User: The target is an Smr domain-containing protein from Clostridia, possibly just one domain of it: MNAGIWELDLHGKNVLQAKQEVDAALKKADSSVYRLRIIHGFHGGTGIRSMLQEEYSYGREPKVKRIQGGVNPGITELVLRDY

The starting binder is a nanobody, numbered sequentially along its chain: QVQLAESGGGLVQPGGSLRLSCSASGGIVLTGPMGWYRQAPGKQRELVASIGNIVDDKTNYADSVKGRFTISRDNVEKRVYLEMNNLKPEDTAVYYCNAKVSGENYWGQGTQVTVSS

Here is the predicted structure of the unmutated complex.
Amino acid sequence: MNAGIWELDLHGKNVLQAKQEVDAALKKADSSVYRLRIIHGFHGGTGIRSMLQEEYSYGREPKVKRIQGGVNPGITELVLRDY
Amino acid sequence: QVQLAESGGGLVQPGGSLRLSCSASGGIVLTGPMGWYRQAPGKQRELVASIGNIVDDKTNYADSVKGRFTISRDNVEKRVYLEMNNLKPEDTAVYYCNAKVSGENYWGQGTQVTVSS
């Protein structure tokens, strides 16, 4: 079930580093990647989660069709393609 | 349950080359940090080469293989490779891939590399 999903583990990164890595992954992802799963945690703070909501919601990044929560609050998914 | 599978091992003469490949079951793309390890009979398992995640692909090598081995990631083929050149008898070992998938570390079953005349 993970063939079109890229997981990006951002634990330990600050908000700037996290944004840079997400943007790099978006640039590298080809049409076979329909979802970018960001593992960011939430017990040490919500800065990365908040940044993801601010930067990738509402069409602010054209490659991201929508943003949604993952299986727990430490995971956020960026939906890149809806098939 | 994720399973890693190594391939490309075999018997080769000194000075020869092999390319090892690692993939995950279920078509999972190996996007996290990854390493190749080896274990010779009677010895402890040692790191041979490592590569960072899919967007920060810095590589590191054991001194004994630096300049001869190359780790790489191919996102199209969904595989991670270890290219081994100028092989020496001391490279004889079972080679294992290790990868982080969904936050957990997984190990393959290993592939035998034997360098002998």

How does it sit on the target?

Model: It has no reliably predicted placement. All structures and binding effects here are computational predictions, with no experimental measurements behind them.

User: The first trial makes V29L and D56F. Does this variant retain less predicted affinity than the starting design?

Model: No, it is predicted to hold more, and becomes the baseline. A defined pose appears, with Leu29 in CDR1 grazing target Ile5 and Trp6, and Phe56 in CDR2 resting against Glu21 and Ala24 on a target helix. Removing a negative charge near Glu21 may help, though neither mutation is tested alone.

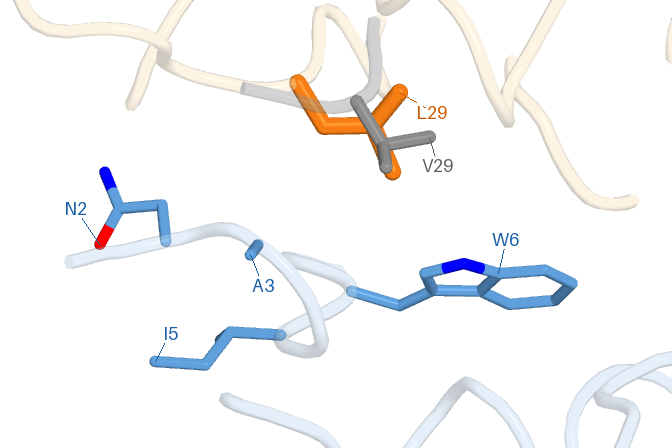
V29L near target Ala3, Ile5 and Trp6, with the old side chain gray, the new one orange and target residues blue. Only one of the repeated predictions is pictured each time, with dashes for its possible hydrogen bonds; the text goes by what most predictions agree on, which may be fewer bonds.

User: Where does a variant with I28V, I54V and N105D land relative to the baseline?

Model: Far below it in the predictions, with no dependable pose. Ile28 and Asn105 have no lasting target contacts, but Ile54 leans on target Trp6 and hydrogen-bonds to Lys28 through its backbone. Shortening it may loosen that fit, although three mutations share the result.

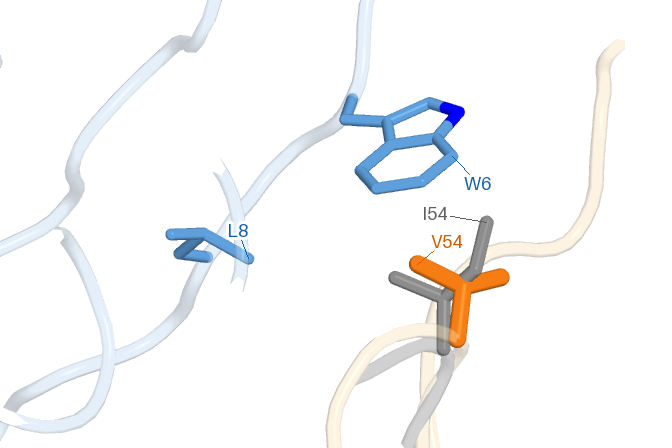
I54V beside target Trp6 and Leu8.

User: What's the binding outcome of T31K, V55I and S102I?

Model: A large predicted reduction, and the pose becomes uncertain. In the baseline, Thr31 touches target Trp6 and hydrogen-bonds to the Glu7 backbone, Ser102 in CDR3 hydrogen-bonds to Glu7, and Val55 nestles against Glu21, Ala24 and Ala25. Two hydroxyls disappear while a snug position gains bulk, and any of these could matter.

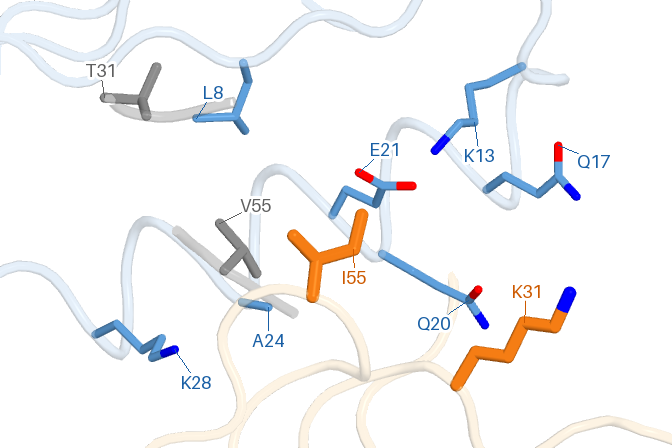
V55I and T31K, with target residues including Leu8, Glu21, Ala24 and Lys28.

User: Does V55I alone weaken or strengthen the association?

Model: It is predicted to weaken it sharply, leaving no clear placement. Besides meeting the target helix, Val55 makes a backbone hydrogen bond to Lys28. Isoleucine adds only one carbon, which suggests there is little spare room against the helix's alanines.

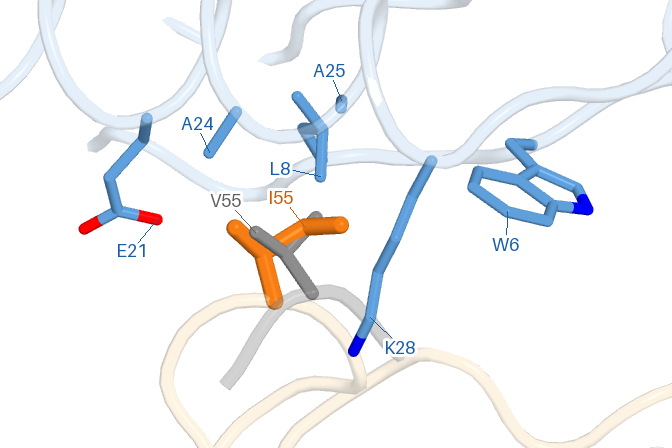
V55I near target Glu21, Ala24, Ala25 and Lys28.

User: Is the variant with T31S and K100T an improvement over the baseline?

Model: No, the predictions make it a big step backward, without a settled pose. Serine keeps Thr31's hydroxyl but lacks the methyl that may support contact with target Trp6. Threonine at 100 cannot reproduce the lysine's salt bridge with target Asp9. Either loss could be responsible.

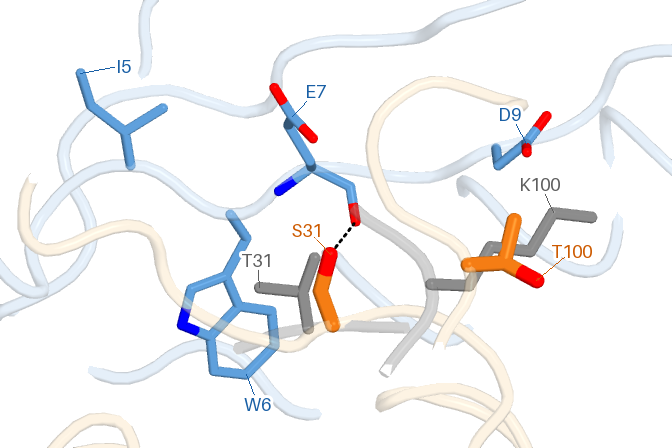
T31S and K100T near target Trp6, Glu7 and Asp9.

User: Suppose L30I and F56D were introduced. What would happen to binding?

Model: It would probably weaken, and the modelled pose becomes unreliable. Leu30 has no consistent target contact, whereas Phe56 covers target Glu21 and Ala24. Aspartate gives up that nonpolar surface and returns an acid to Glu21's neighborhood, making it the likelier cause.

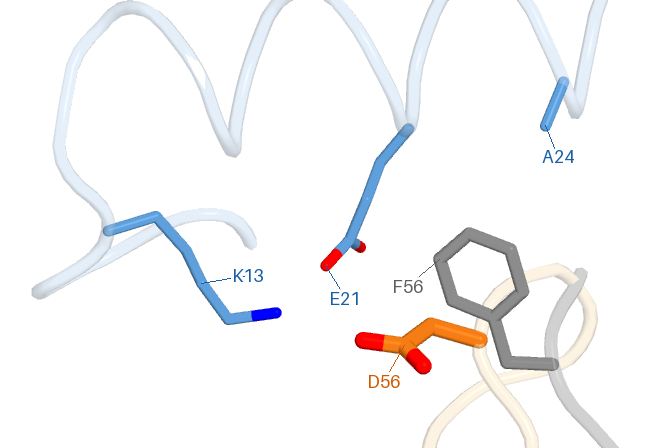
F56D beside target Lys13, Glu21 and Ala24.

User: With G52S and S102F, does the binder retain less affinity than the baseline?

Model: Yes, far less is predicted, and no convincing pose remains. Phenylalanine cannot make Ser102's side-chain hydrogen bond to target Glu7. Gly52 has no regular target contact, but adding a side chain there could disturb the shape of CDR2.

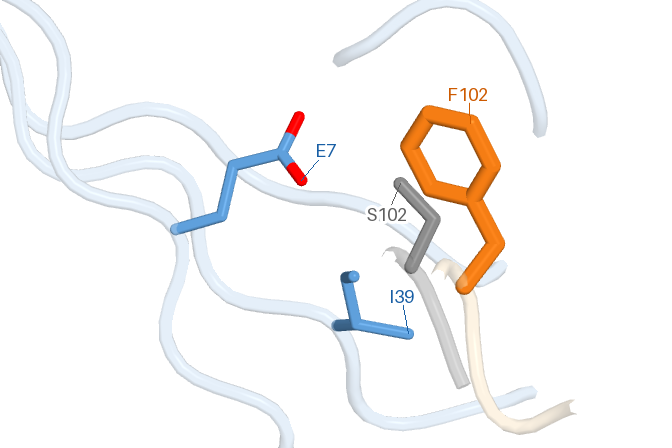
S102F near target Glu7 and Ile39.

User: Where does the T31G and D57N variant land?

Model: Far below the baseline in predicted binding, with its placement unresolved. Glycine removes the Thr31 side chain from beside target Trp6 and Glu7, while asparagine removes the charge behind Asp57's salt bridge with target Lys28. Their costs cannot be separated.

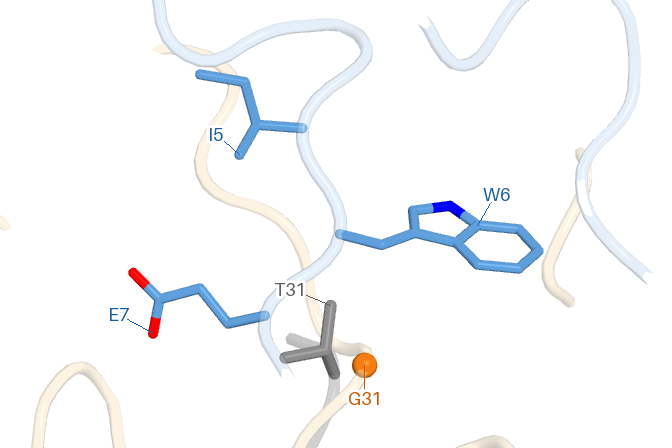
T31G beside target Ile5, Trp6 and Glu7.

User: What's the binding outcome of T31K, I54E and F56H?

Model: A steep computed reduction, with no trustworthy pose. Thr31 and Ile54 both lie against target Trp6, and both become charged, which probably suits that aromatic surface poorly. Histidine also offers target Glu21 and Ala24 a smaller, more polar ring than Phe56.

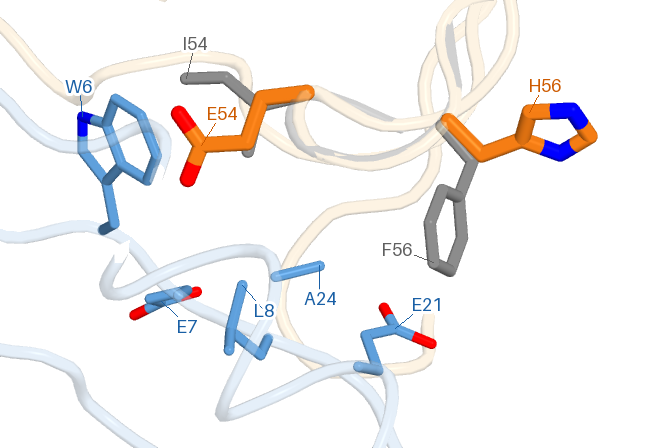
F56H and I54E laid onto the baseline pose, near target Trp6, Glu21 and Ala24.

User: Does T31I weaken or strengthen the association?

Model: It greatly weakens the predicted association, and the pose is no longer well defined. Isoleucine is branched like threonine and could still touch target Trp6, but it is larger and has no hydroxyl. Crowding, loss of the hydrogen bond to the target's Glu7 backbone, or both may explain the drop.

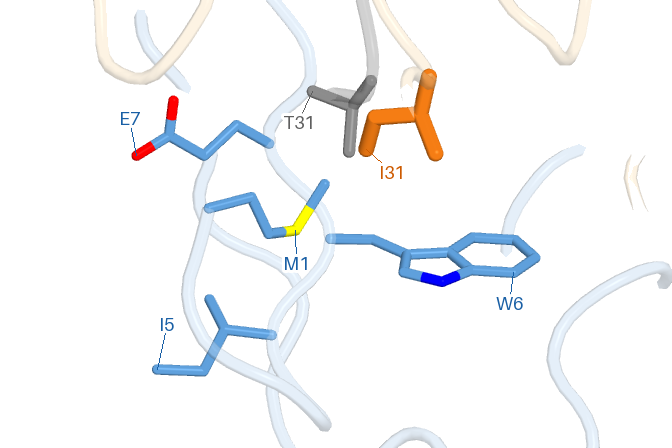
T31I beside target Ile5, Trp6 and Glu7.

User: Do F56S, K100L and V101L together improve on the baseline?

Model: No, they are predicted to set it far back, leaving the placement in doubt. Serine removes the ring lying against target Glu21 and Ala24, and Leu100 cannot pair with target Asp9. Val101 only brushes Glu7, so the other two mutations are more obvious suspects.

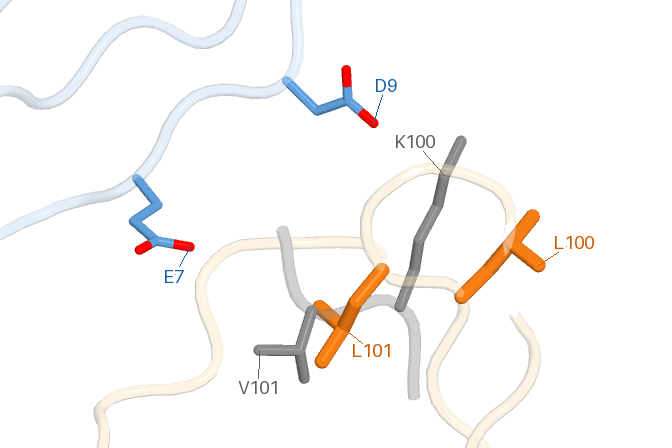
K100L and V101L laid onto the baseline pose, near target Glu7 and Asp9.

User: Suppose T31P, V55S and F56L were introduced. What would happen?

Model: Binding would likely improve, according to the predictions, and this becomes the baseline. The pose shifts. Ser55 keeps contact with target Glu21 and Ala25 and adds a hydrogen bond to Glu21, though Val55's backbone bond to Lys28 is gone. Leu56 only skims Glu21. Pro31 still meets Trp6 but loses the bond to Glu7.

Elsewhere, binder Ile28 reaches target Met1 and Ala3, Leu30 reaches Met1, and the Lys100 salt bridge with Asp9 breaks. A small hydroxyl side chain plausibly suits the tight space beside Glu21, but the gain belongs to the combination.

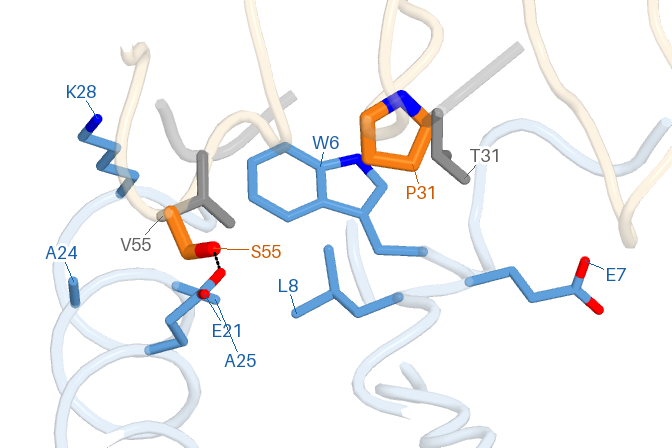
V55S and T31P, with target residues including Trp6, Glu7, Glu21 and Ala25.

User: Does a variant with L29I and S55V retain less affinity than this baseline?

Model: Yes, much less is expected, and its pose is uncertain. Leu29 has only a glancing contact with target Trp6, while valine removes Ser55's hydrogen bond to Glu21. Valine is accommodated in the earlier baseline, so any penalty may depend on the shifted pose, and L29I could also contribute.

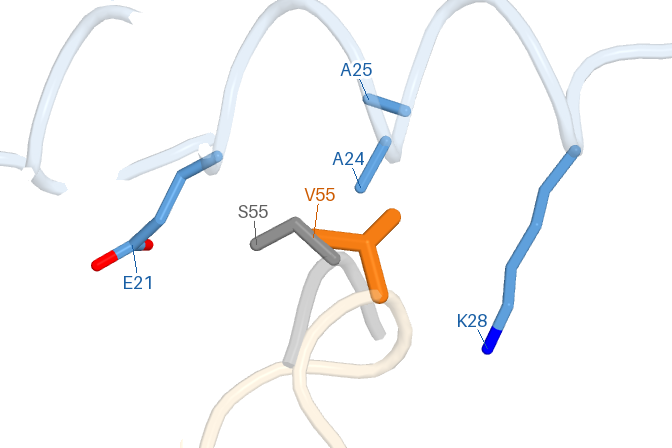
S55V near target Glu21, Ala24, Ala25 and Lys28.

User: Where does the L29Y and V101P variant land?

Model: Far below the baseline, with no reliable placement predicted. Tyrosine puts a large ring where Leu29 just reaches target Trp6. Proline replaces Val101, which now touches target Met1, and may distort the CDR3 backbone. These few contacts do not settle the cause.

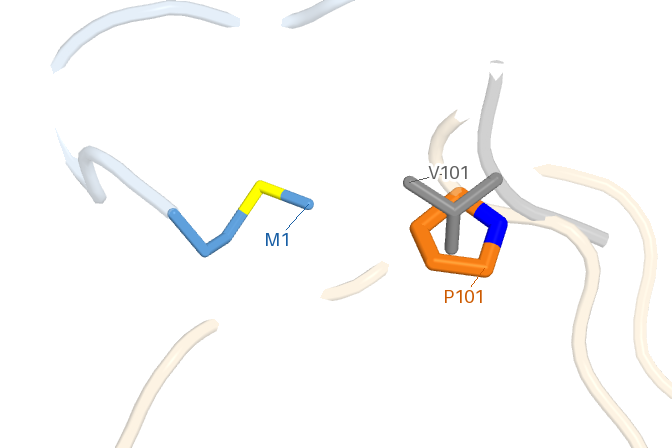
V101P laid onto the baseline pose, beside target Met1.

User: What's the binding outcome of P31R, I54V and S102K?

Model: A large predicted reduction, without a credible pose. Both Pro31 and Ile54 contact target Trp6, and one becomes long and charged while the other shrinks. Lysine might seem a good partner for target Glu7, but it may be too long to replace Ser102's hydrogen bond.

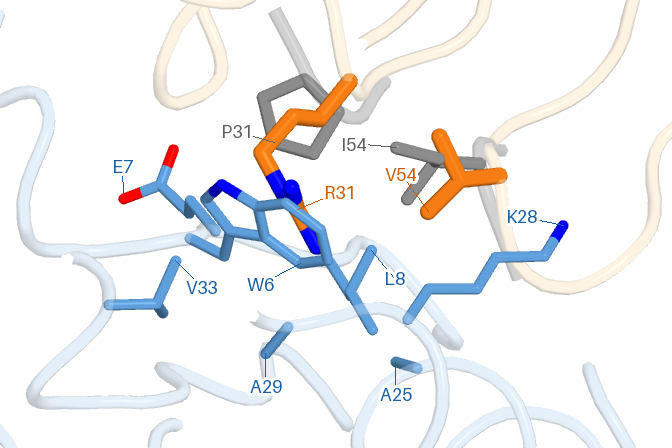
P31R and I54V laid onto the baseline pose, near target Trp6, Glu7 and Lys28.

User: Does P31T weaken or strengthen the association?

Model: It strengthens the predicted association and is carried forward as the baseline. Threonine keeps the contact with target Trp6 and restores the hydrogen bond to the Glu7 backbone, a plausible source of the gain. The pose shifts again: binder Leu29 meets target Ala3, and Pro33 and Asn53 meet Asp9, while Ile28 leaves Ala3 and Leu30 leaves Met1. This suggests the earlier triple mutation gains despite its proline.

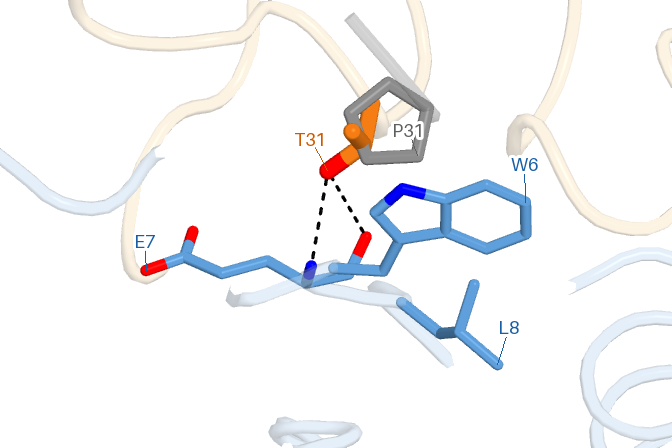
P31T beside target Trp6, Glu7 and Leu8.

User: Is the variant with S55V, L56D and S102R an improvement?

Model: No, it is predicted to be far worse, with no clear pose. Ser55 now fits among target Leu8, Glu21, Ala24 and Ala25, and valine cannot keep its hydrogen bond to Glu21. Aspartate brings negative charge where Leu56 lies along Gln20, Glu21 and Ala24. Arginine may crowd the spot where Ser102 bonds to Glu7 through both backbone and side chain.

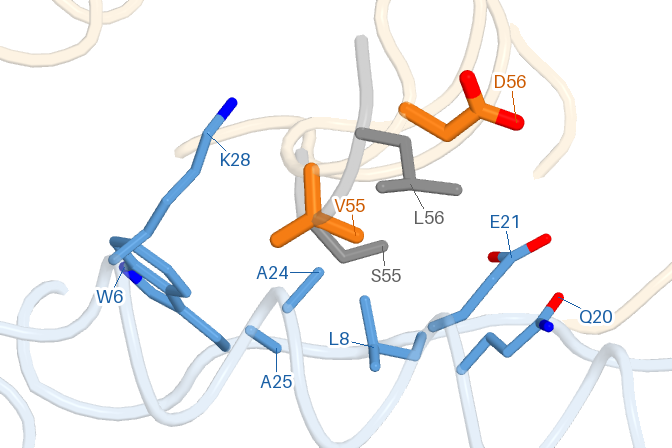
S55V and L56D near target Gln20, Glu21, Ala24 and Ala25.

User: Suppose L56W were introduced. What would happen?

Model: Predicted binding would weaken greatly, and the placement becomes doubtful. Leu56 rests along target Gln20, Glu21 and Ala24. Phenylalanine fits at this position in an earlier baseline, so the trouble is probably tryptophan's greater size or its shape in this pose, rather than aromaticity itself.

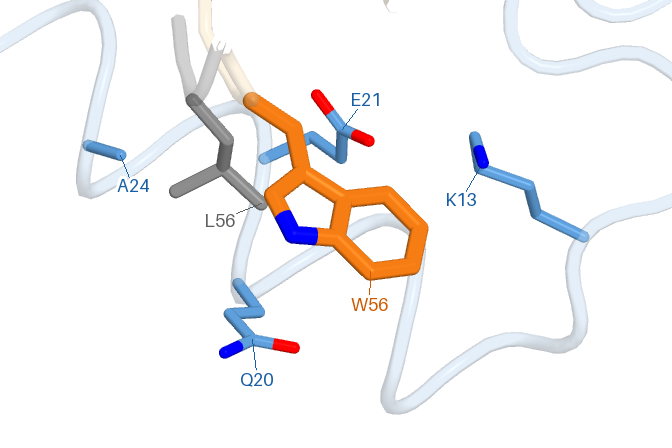
L56W laid onto the baseline pose, near target Gln20, Glu21 and Ala24.

User: Which design is best overall?

Model: The one carrying V29L, V55S and D56L relative to the start, with Thr31 restored. Its predicted binding is far better than the starting design's, although the modelled interface is only moderately certain.

Its sequence is: QVQLAESGGGLVQPGGSLRLSCSASGGILLTGPMGWYRQAPGKQRELVASIGNISLDKTNYADSVKGRFTISRDNVEKRVYLEMNNLKPEDTAVYYCNAKVSGENYWGQGTQVTVSS

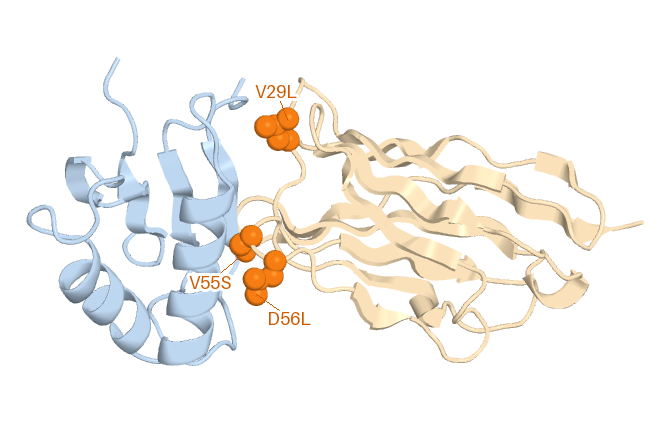
The whole final complex, with the target pale blue, the binder pale orange and side chains that differ from the start as orange spheres.

User: What does this target want from a binder?

Model: The predictions favor a close fit to the target strand around Trp6 to Asp9 and the helix from Gln20 to Lys28. Along the strand, binder position 31 does best with threonine, which combines contact with Trp6 and a hydrogen bond to the Glu7 backbone. Ile54 and framework Lys78 also lie against Trp6, and Leu29 reaches nearby Ala3. Ser102 bonds to Glu7, Lys100 forms a salt bridge with Asp9, and Asn53 links the Asp9 backbone to Glu21.

Along the helix, they favor a small hydrogen-bonding side chain at 55, a moderately sized nonpolar one at 56, and Asp57 opposite target Lys28.

The clearest things to avoid, each tested alone, are isoleucine at 31 or 55, tryptophan at 56, and proline in place of Thr31. An acid at 56, charges beside target Trp6, and replacements for Lys100 or Ser102 also look unfavorable, though that evidence comes only from combined mutations.